The starting design is a 69-residue minibinder that lays its second and third helices against a bacterial N-acetyltransferase domain-containing protein.

Target sequence: MTIEFESAAPEHADELVRVRINAMRESLTRIGRFDPERARERFLGGFTPEHTRFINFQGERVGFVVVKPEGGALKLDHLYIEPEFQRLGIGASVLRSIFSVADEHGLKITVTALRDSDSNQFYLRHGFEYQDESEWDINYIRFPQPLAVSIS

Starting binder: MSEIDRFLADYGRYVAENFGEENAENALNVIERARADGASDAQLAERARQLLEGIEQDAEDERRKRRNK

Modelled complex:
Amino acid sequence: MTIEFESAAPEHADELVRVRINAMRESLTRIGRFDPERARERFLGGFTPEHTRFINFQGERVGFVVVKPEGGALKLDHLYIEPEFQRLGIGASVLRSIFSVADEHGLKITVTALRDSDSNQFYLRHGFEYQDESEWDINYIRFPQPLAVSIS
Amino acid sequence: MSEIDRFLADYGRYVAENFGEENAENALNVIERARADGASDAQLAERARQLLEGIEQDAEDERRKRRNK
């Protein structure tokens, strides 16, 4: 599967908000935690275009990802795929790209999922481990993987 | 029934049998979106191939996680 990345710019803020709201709607509605006004405010308050990339599949923007350097690690701040493109391996392909960079540099990756959301199983399935939790959130960490057998 | 329609029917059955009905439905919906936008039969076949590769890799990653415990 070929996935391409396209740097976001400040003028993409409204499109990114729309993508995020669309992507989270079904999952968070199911657990009674979908709040589009709050989602918009939180996204815009933390928007960093320099860390934000659109995910392109065959020339079509299908989502976006945000990866920030944070304290000697990488924070996976956002990963959102449009509903019609979900569960087709795109999110996993994006994670593999991020993991490749992290492993090359020996970096941990952290991510936060809303308690009871579908994101928890997605991250656990892809090598993230439980780190800690709060009332609303579960925090996960992925440790960098060593190089191939030739190292051992 | 056109050749592309037969191909997509066989494709959907293959994905459903090997990866589940939800994966098959999602893949066919994405392919039909491209058809509605005017994609050629060749473009539809390539989209199907790319989507199947993603589904297959996802399933392989899940098997590796379970075996590495």

Every structure and binding outcome described here is a computational prediction, and none has been measured.

At the center, binder V30, L51 and I55 cover a hydrophobic patch formed by target F57, F85 and L88. On helix 2, binder E22 forms a salt bridge with target R87, and binder R33 pairs with target E60 and E84. Helix 3 runs from binder R47, beside target F57, Q58 and E60, past the target's N-terminus to target R96 and R125.

## Mutant 1: R47→P, Q57→Y

With R47→P and Q57→Y in place, predicted binding falls sharply. Binder R47 originally lies against target F57, hydrogen-bonds to Q58 and pairs with E60, while binder Q57 rests on target R96. The mutant cannot be placed reliably. Proline probably disrupts helix 3, though its effect is not separated from the tyrosine's.

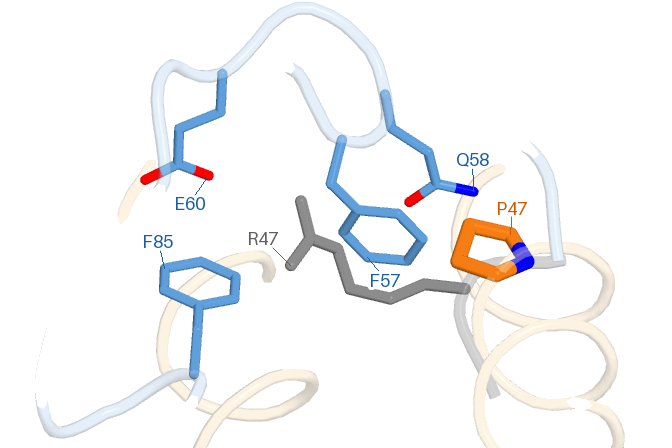
R47→P is overlaid on the earlier pose, with the old side chain gray, the new one orange, and target F57, Q58, E60 and F85 blue. In every panel, a dashed line is a polar contact in that particular model; some don't hold up in repeat predictions, and the text doesn't count them.

## Mutant 2: R47→Q, D58→L

Consider R47→Q with D58→L, which together greatly worsen modelled binding relative to the start. Glutamine cannot keep the salt bridge to target E60, and leucine replaces an aspartate that only grazes target G89, A92 and H126. No dependable pose emerges to show which edit matters more.

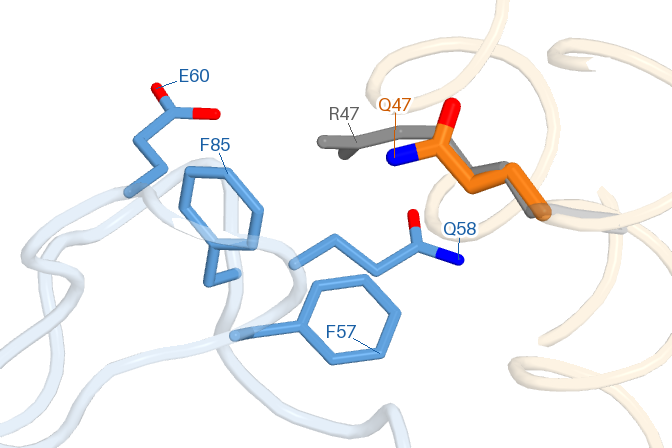
R47→Q is overlaid on the earlier pose beside target F57, Q58, E60 and F85.

## Mutant 3: Q57→N, E62→V

Assuming the binder acquires Q57→N and E62→V, the complex is expected to be about as stable as before. The shorter N57 only brushes target M1 and R96, while V62 leans on target R125 as the glutamate does. Binder N26 gains a hydrogen bond to the backbone of target Q86. Neither original side chain seems essential, and the start remains the best design so far.

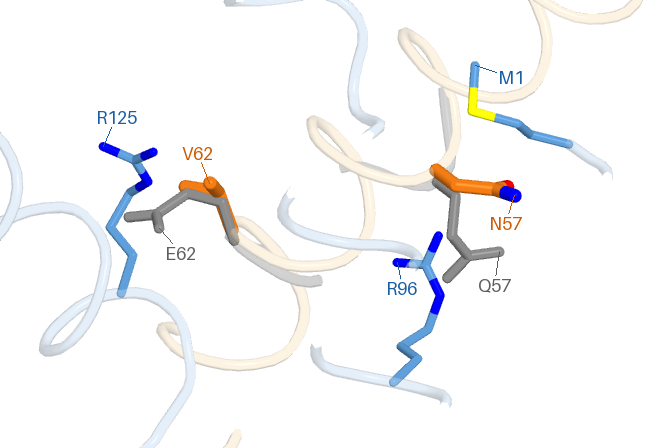
Q57→N and E62→V are shown with target M1, R96 and R125.

## Mutant 4: N26→T, G54→V

The binder is changed by N26→T and G54→V, and what follows is a large predicted loss of binding. In the start, binder N26 rests on target L88, and binder G54 lies just within reach of target M1, L88 and G89. The mutant's placement is uncertain. Valine may crowd that close approach, and both new residues are β-branched, which helices tend to disfavor.

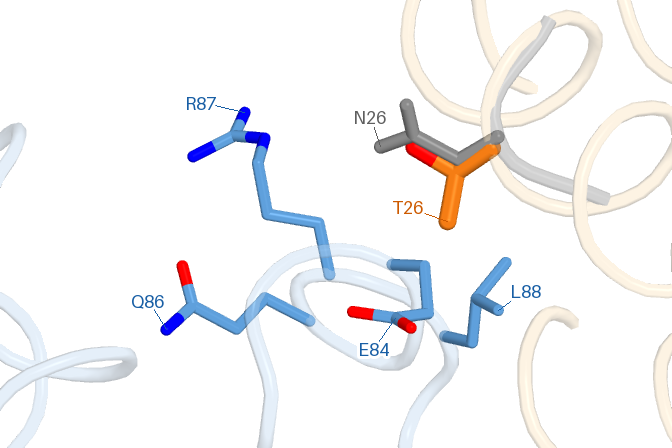
N26→T is overlaid on the earlier pose near target E84, Q86, R87 and L88.

## Mutant 5: Q50→W

With Q50→W in place, computed binding drops far below that of the start. Binder Q50 hydrogen-bonds to the backbone of target T2 and sits against target F57. The mutant has no trustworthy pose, but a reasonable inference is that the large indole fits poorly here and cannot reproduce the polar contact.

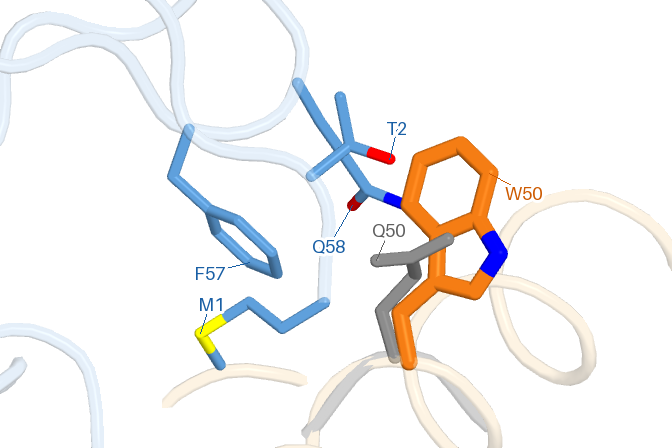
Q50→W is overlaid on the earlier pose among target M1, T2, F57 and Q58.

## Mutant 6: E46→P, Q57→M

Consider E46→P with Q57→M, a pair predicted to bind much worse than the start. Binder E46 hardly reaches target Q58, binder Q57 lies on target R96, and the new contacts are unresolved. With so little contact to lose at position 46, distortion of helix 3 by proline is a plausible cause, although methionine may contribute.

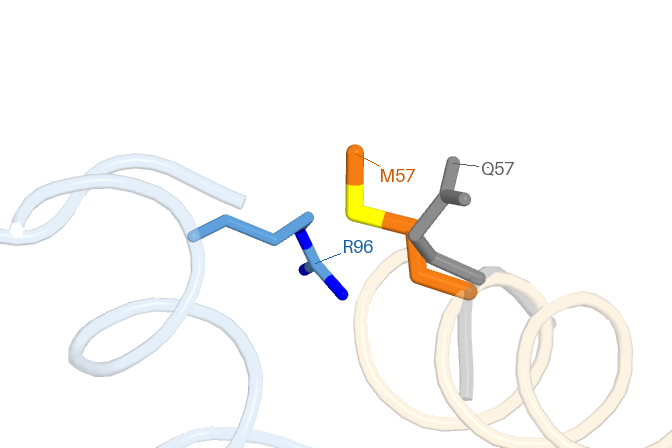
Q57→M is overlaid on the earlier pose next to target R96.

## Mutant 7: N23→D, E53→W

Assuming the binder acquires N23→D and E53→W, the modelled complex becomes far less stable and loses its defined arrangement. Binder N23 originally skims target R87 and L88, while binder E53 lies against target M1 and hydrogen-bonds to its backbone. Losing that bond, or placing a charge near hydrophobic target L88, could account for the decline.

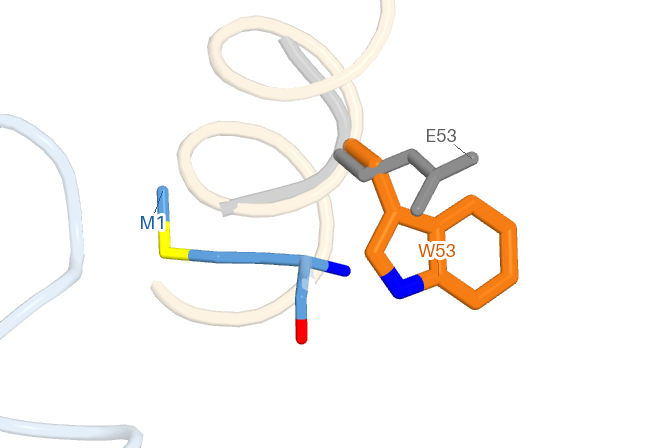
E53→W is overlaid on the earlier pose next to target M1.

## Mutant 8: N23→E, K65→E

The binder is changed by N23→E and K65→E, and predicted binding is severely impaired. Binder N23 makes only glancing contact, but K65 rests on target R125 and donates a hydrogen bond to the backbone of target L124, which glutamate cannot do. The mutant has no reliable placement, so either new negative charge could be responsible.

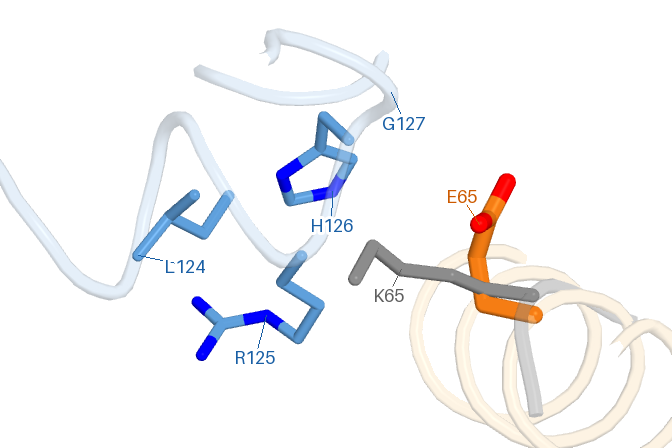
K65→E is overlaid on the earlier pose beside target L124, R125, H126 and G127.

## Mutant 9: E62→Q

With E62→Q in place, predicted binding stays roughly level. Glutamine lies against target R125 just as glutamate does. Together with the valine in mutant 3, this suggests that the charge at binder position 62 matters little in this setting. The start is still the best design so far.

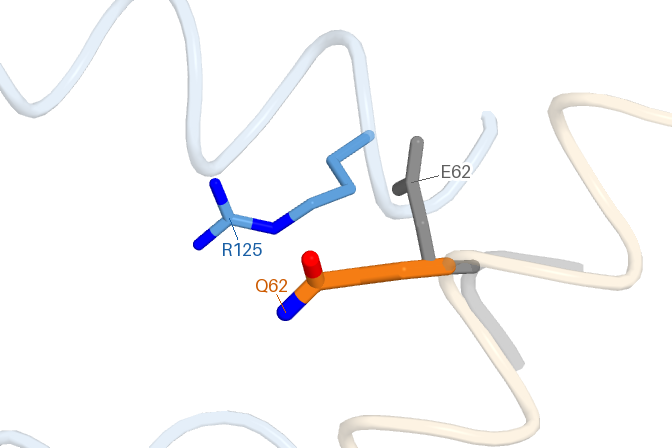
E62→Q is shown with target R125.

## Mutant 10: N23→S, D58→M

Consider N23→S with D58→M, which together greatly improve modelled binding. Both old side chains scarcely meet the target. Now S23 hydrogen-bonds to the backbone of target R87, and M58 settles against target R87 and G89. Binder N26 also gains hydrogen bonds to the backbone of target P83 and Q86, plus contact with E84.

The closer fit to this loop appears to outweigh losing the salt bridge from binder E22 to target R87 and the packing of binder V30 on target L88 and binder R47 on target F57. The credit cannot be divided, and both edits are carried forward.

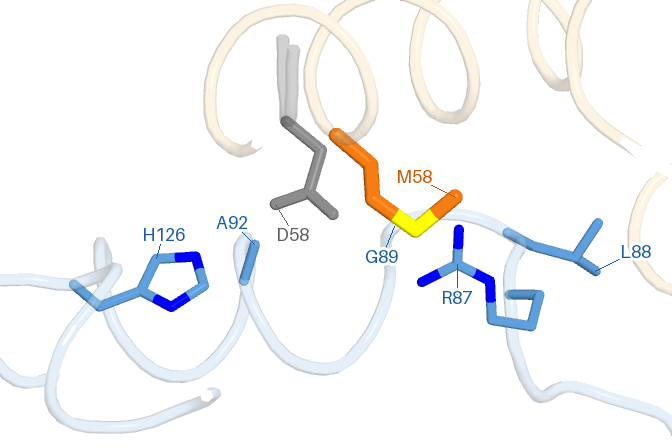
D58→M is shown with target R87, L88, G89, A92 and H126.

## Mutant 11: M58→K, K65→H

Assuming the binder acquires M58→K and K65→H, the complex is predicted to be much less stable than that of mutant 10. There, binder M58 covers target R87 and G89, while binder K65 rests on target R125 and bonds to its backbone. The new pose is uncertain, but a lysine at position 58 could be repelled by target R87.

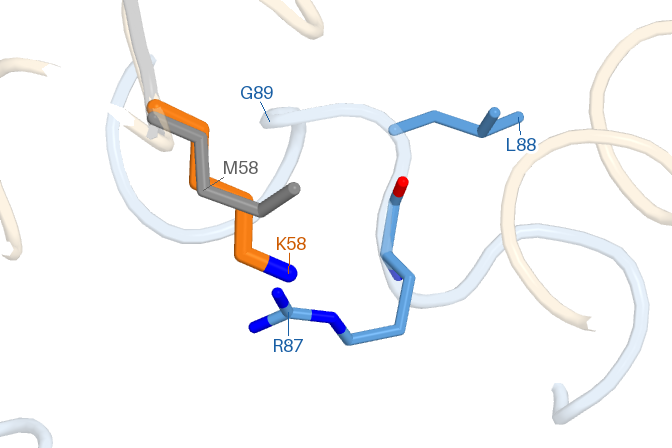
M58→K is overlaid on the earlier pose beside target R87, L88 and G89.

## Mutant 12: N26→A, M58→A

The binder is changed by N26→A and M58→A, and a steep fall in computed binding follows. Alanine removes the amide that bonds to the backbone of target P83 and Q86, along with the long side chain that reaches target R87 and G89. No convincing pose remains, which suggests that the hold on this loop matters, though neither edit is isolated.

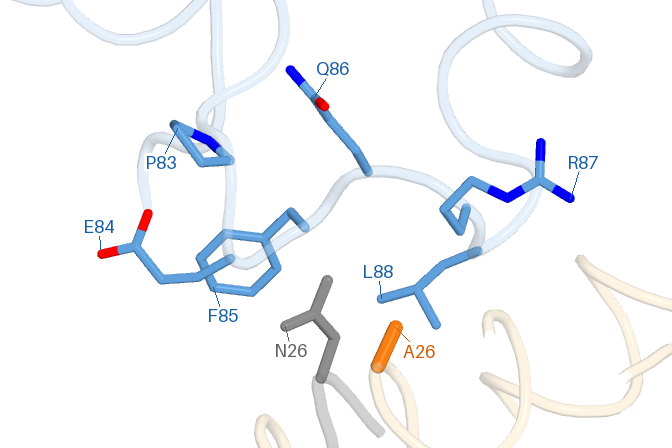
N26→A is shown with the target loop from P83 to L88.

## Mutant 13: A34→H, K65→H

With A34→H and K65→H in place, predicted binding rises above that of mutant 10. Binder position 34 makes no lasting target contact before or after, and H65 lies against target R96 instead of R125. These contacts do not readily explain the gain. Since K65→H is tolerated here, M58→K becomes the likelier problem in mutant 11. Both histidines join the best design so far.

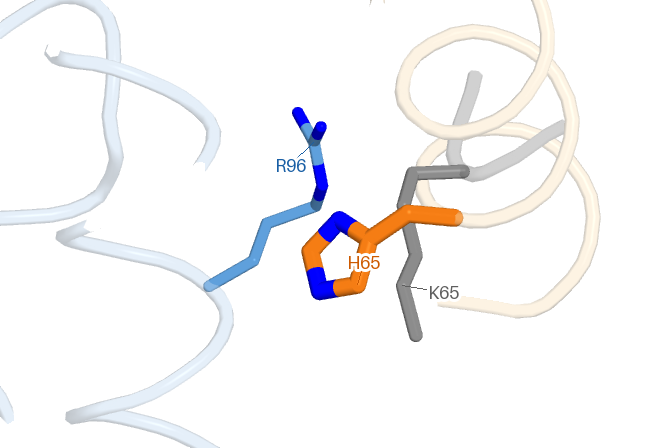
K65→H is shown near target R96, with the old binder overlaid on the new pose.

## Mutant 14: A27→T, L51→A

Consider A27→T with L51→A, which leaves modelled binding far weaker than in mutant 13. Binder L51 sits against target F57, and binder A27 just touches target L88. The mutant cannot be positioned with confidence. Alanine may leave a gap in the hydrophobic center, while threonine may crowd it with a polar group.

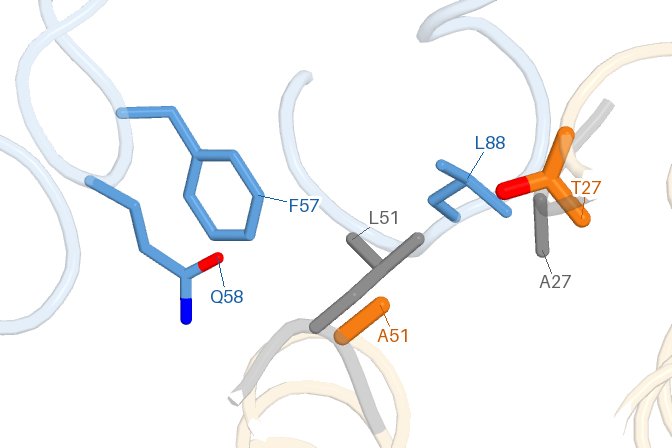
A27→T and L51→A are overlaid on the earlier pose near target F57, Q58 and L88.

## Mutant 15: Q50→A, E62→Y

Assuming the binder acquires Q50→A and E62→Y, the complex is expected to be far less stable. In the best design so far, binder Q50 lies against target Q58 and makes a backbone hydrogen bond with it, whereas A50 merely grazes target M1 and Q58. Binder Y62 trades a salt bridge with target R96 for contact with R125. Either loss could matter.

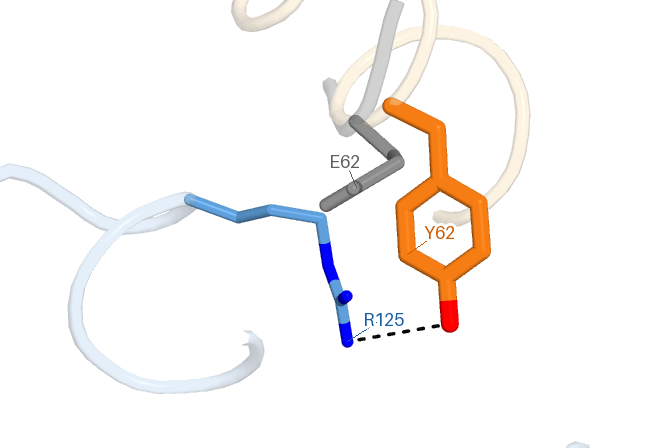
E62→Y is shown near target R125, with the old binder overlaid on the new pose.

## Mutant 16: L51→V, D61→H

The binder is changed by L51→V and D61→H, and predicted binding suffers badly, leaving no clear pose. Valine may be too short to reach target F57 as leucine does. Histidine removes a negative charge near target R96, although binder D61 only brushes that residue in the best design so far.

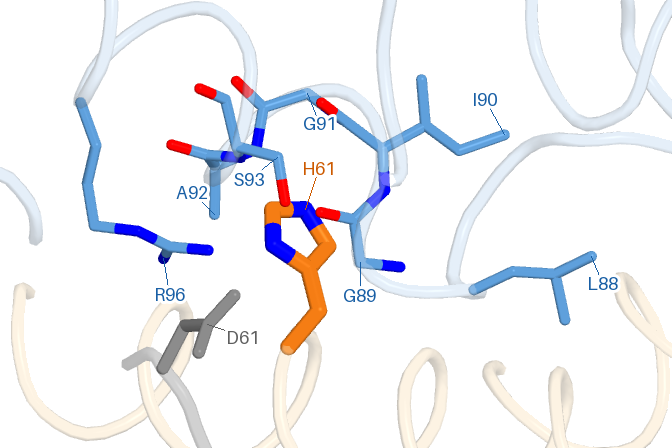
D61→H is overlaid on the earlier pose near target G89, A92, S93 and R96.

## Mutant 17: D61→Q

With D61→Q alone in place, computed binding falls steeply and the pose becomes unreliable. The aspartate's light contact with target R96 does not explain so large an effect. Longer-range attraction to that arginine is one possibility, and would also fit mutant 16. Mutant 13 remains the best design so far.

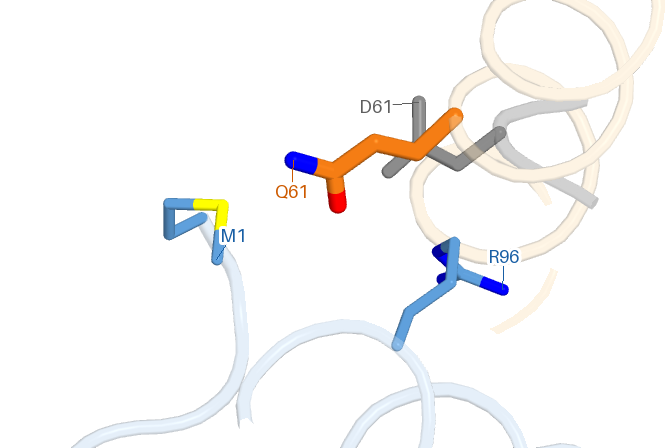
D61→Q is shown with target M1 and R96.

## Mutant 18: R47→I

Consider R47→I, which strongly improves predicted binding. In mutant 13, the arginine offers only a hydrogen bond to target Q58, whereas isoleucine nestles against target F57 and Q58. Binder V30 now also meets target F57, and binder H34 touches target Q58 and hydrogen-bonds to E60, although binder R33 loses its salt bridge with target E84. A compact hydrophobic side chain seems to let both helices close around the aromatic ring. The edit is carried forward.

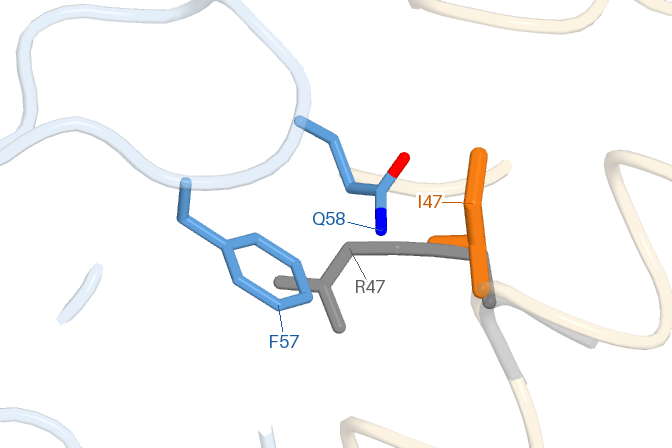
R47→I is shown near target F57 and Q58, with the old binder overlaid on the new pose.

## Mutant 19: I47→S, E53→Y

Assuming the binder acquires I47→S and E53→Y, the modelled complex is less stable than that of mutant 18. Serine hydrogen-bonds to target Q58 but no longer covers F57, and tyrosine loses the bond to the backbone of target M1. Binder V30 leaves target F57, binder Q50 loses its bond to target T2, and binder H34 shifts its bond from target E60 to Q58. Binder R33 regains its salt bridge with target E84, apparently without making up the difference. Neither edit is kept.

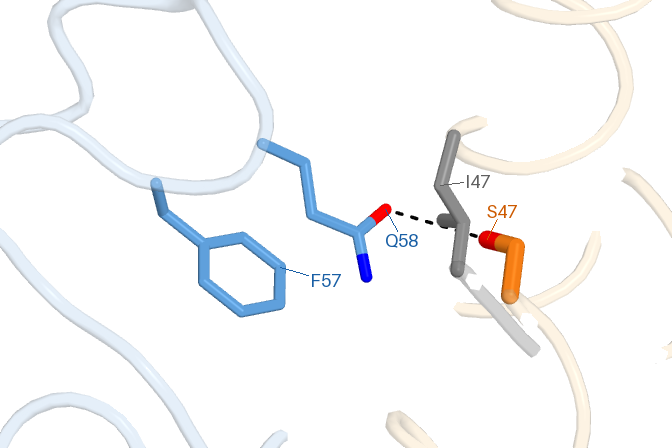
I47→S is shown with target F57 and Q58.

## What the target favors

The best design overall is mutant 18, which carries N23→S, A34→H, R47→I, D58→M and K65→H. It is predicted to bind far better than the start, with a confidently modelled interface.

Final binder: MSEIDRFLADYGRYVAENFGEESAENALNVIERHRADGASDAQLAEIARQLLEGIEQMAEDERRHRRNK

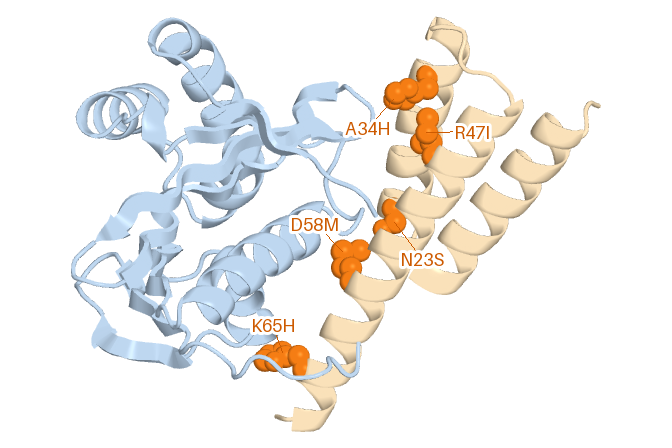
The final complex shows the target in pale blue and the binder in pale orange, with side chains that differ from the start as orange spheres.

The predictions favor a hydrophobic center, with binder V30, I47, L51 and I55 covering target F57, F85 and L88. Isoleucine at position 47 has the clearest support, because it is tested alone. Along the target loop from P83 to G89, they favor small, neutral hydrogen-bonding side chains at binder S23 and N26 and a flexible, nonpolar one at M58, though this evidence comes from paired edits.

Around that center, binder Q50 and E53 bond to the target's N-terminal backbone, and binder R33 and H34 engage target E60. Binder position 61 is best left as aspartate, which pairs with target R96 in the final model, while binder H65 rests on target L124 and R125. Binder position 62 accepts glutamine or valine, at least in the starting design.

The predictions argue directly against tryptophan at binder position 50 and glutamine at 61. With less certainty, they also disfavor proline in helix 3, shorter side chains at binder positions 26 and 51, aromatics at 53, added bulk at 54, an acid at 23 and lysine at 58.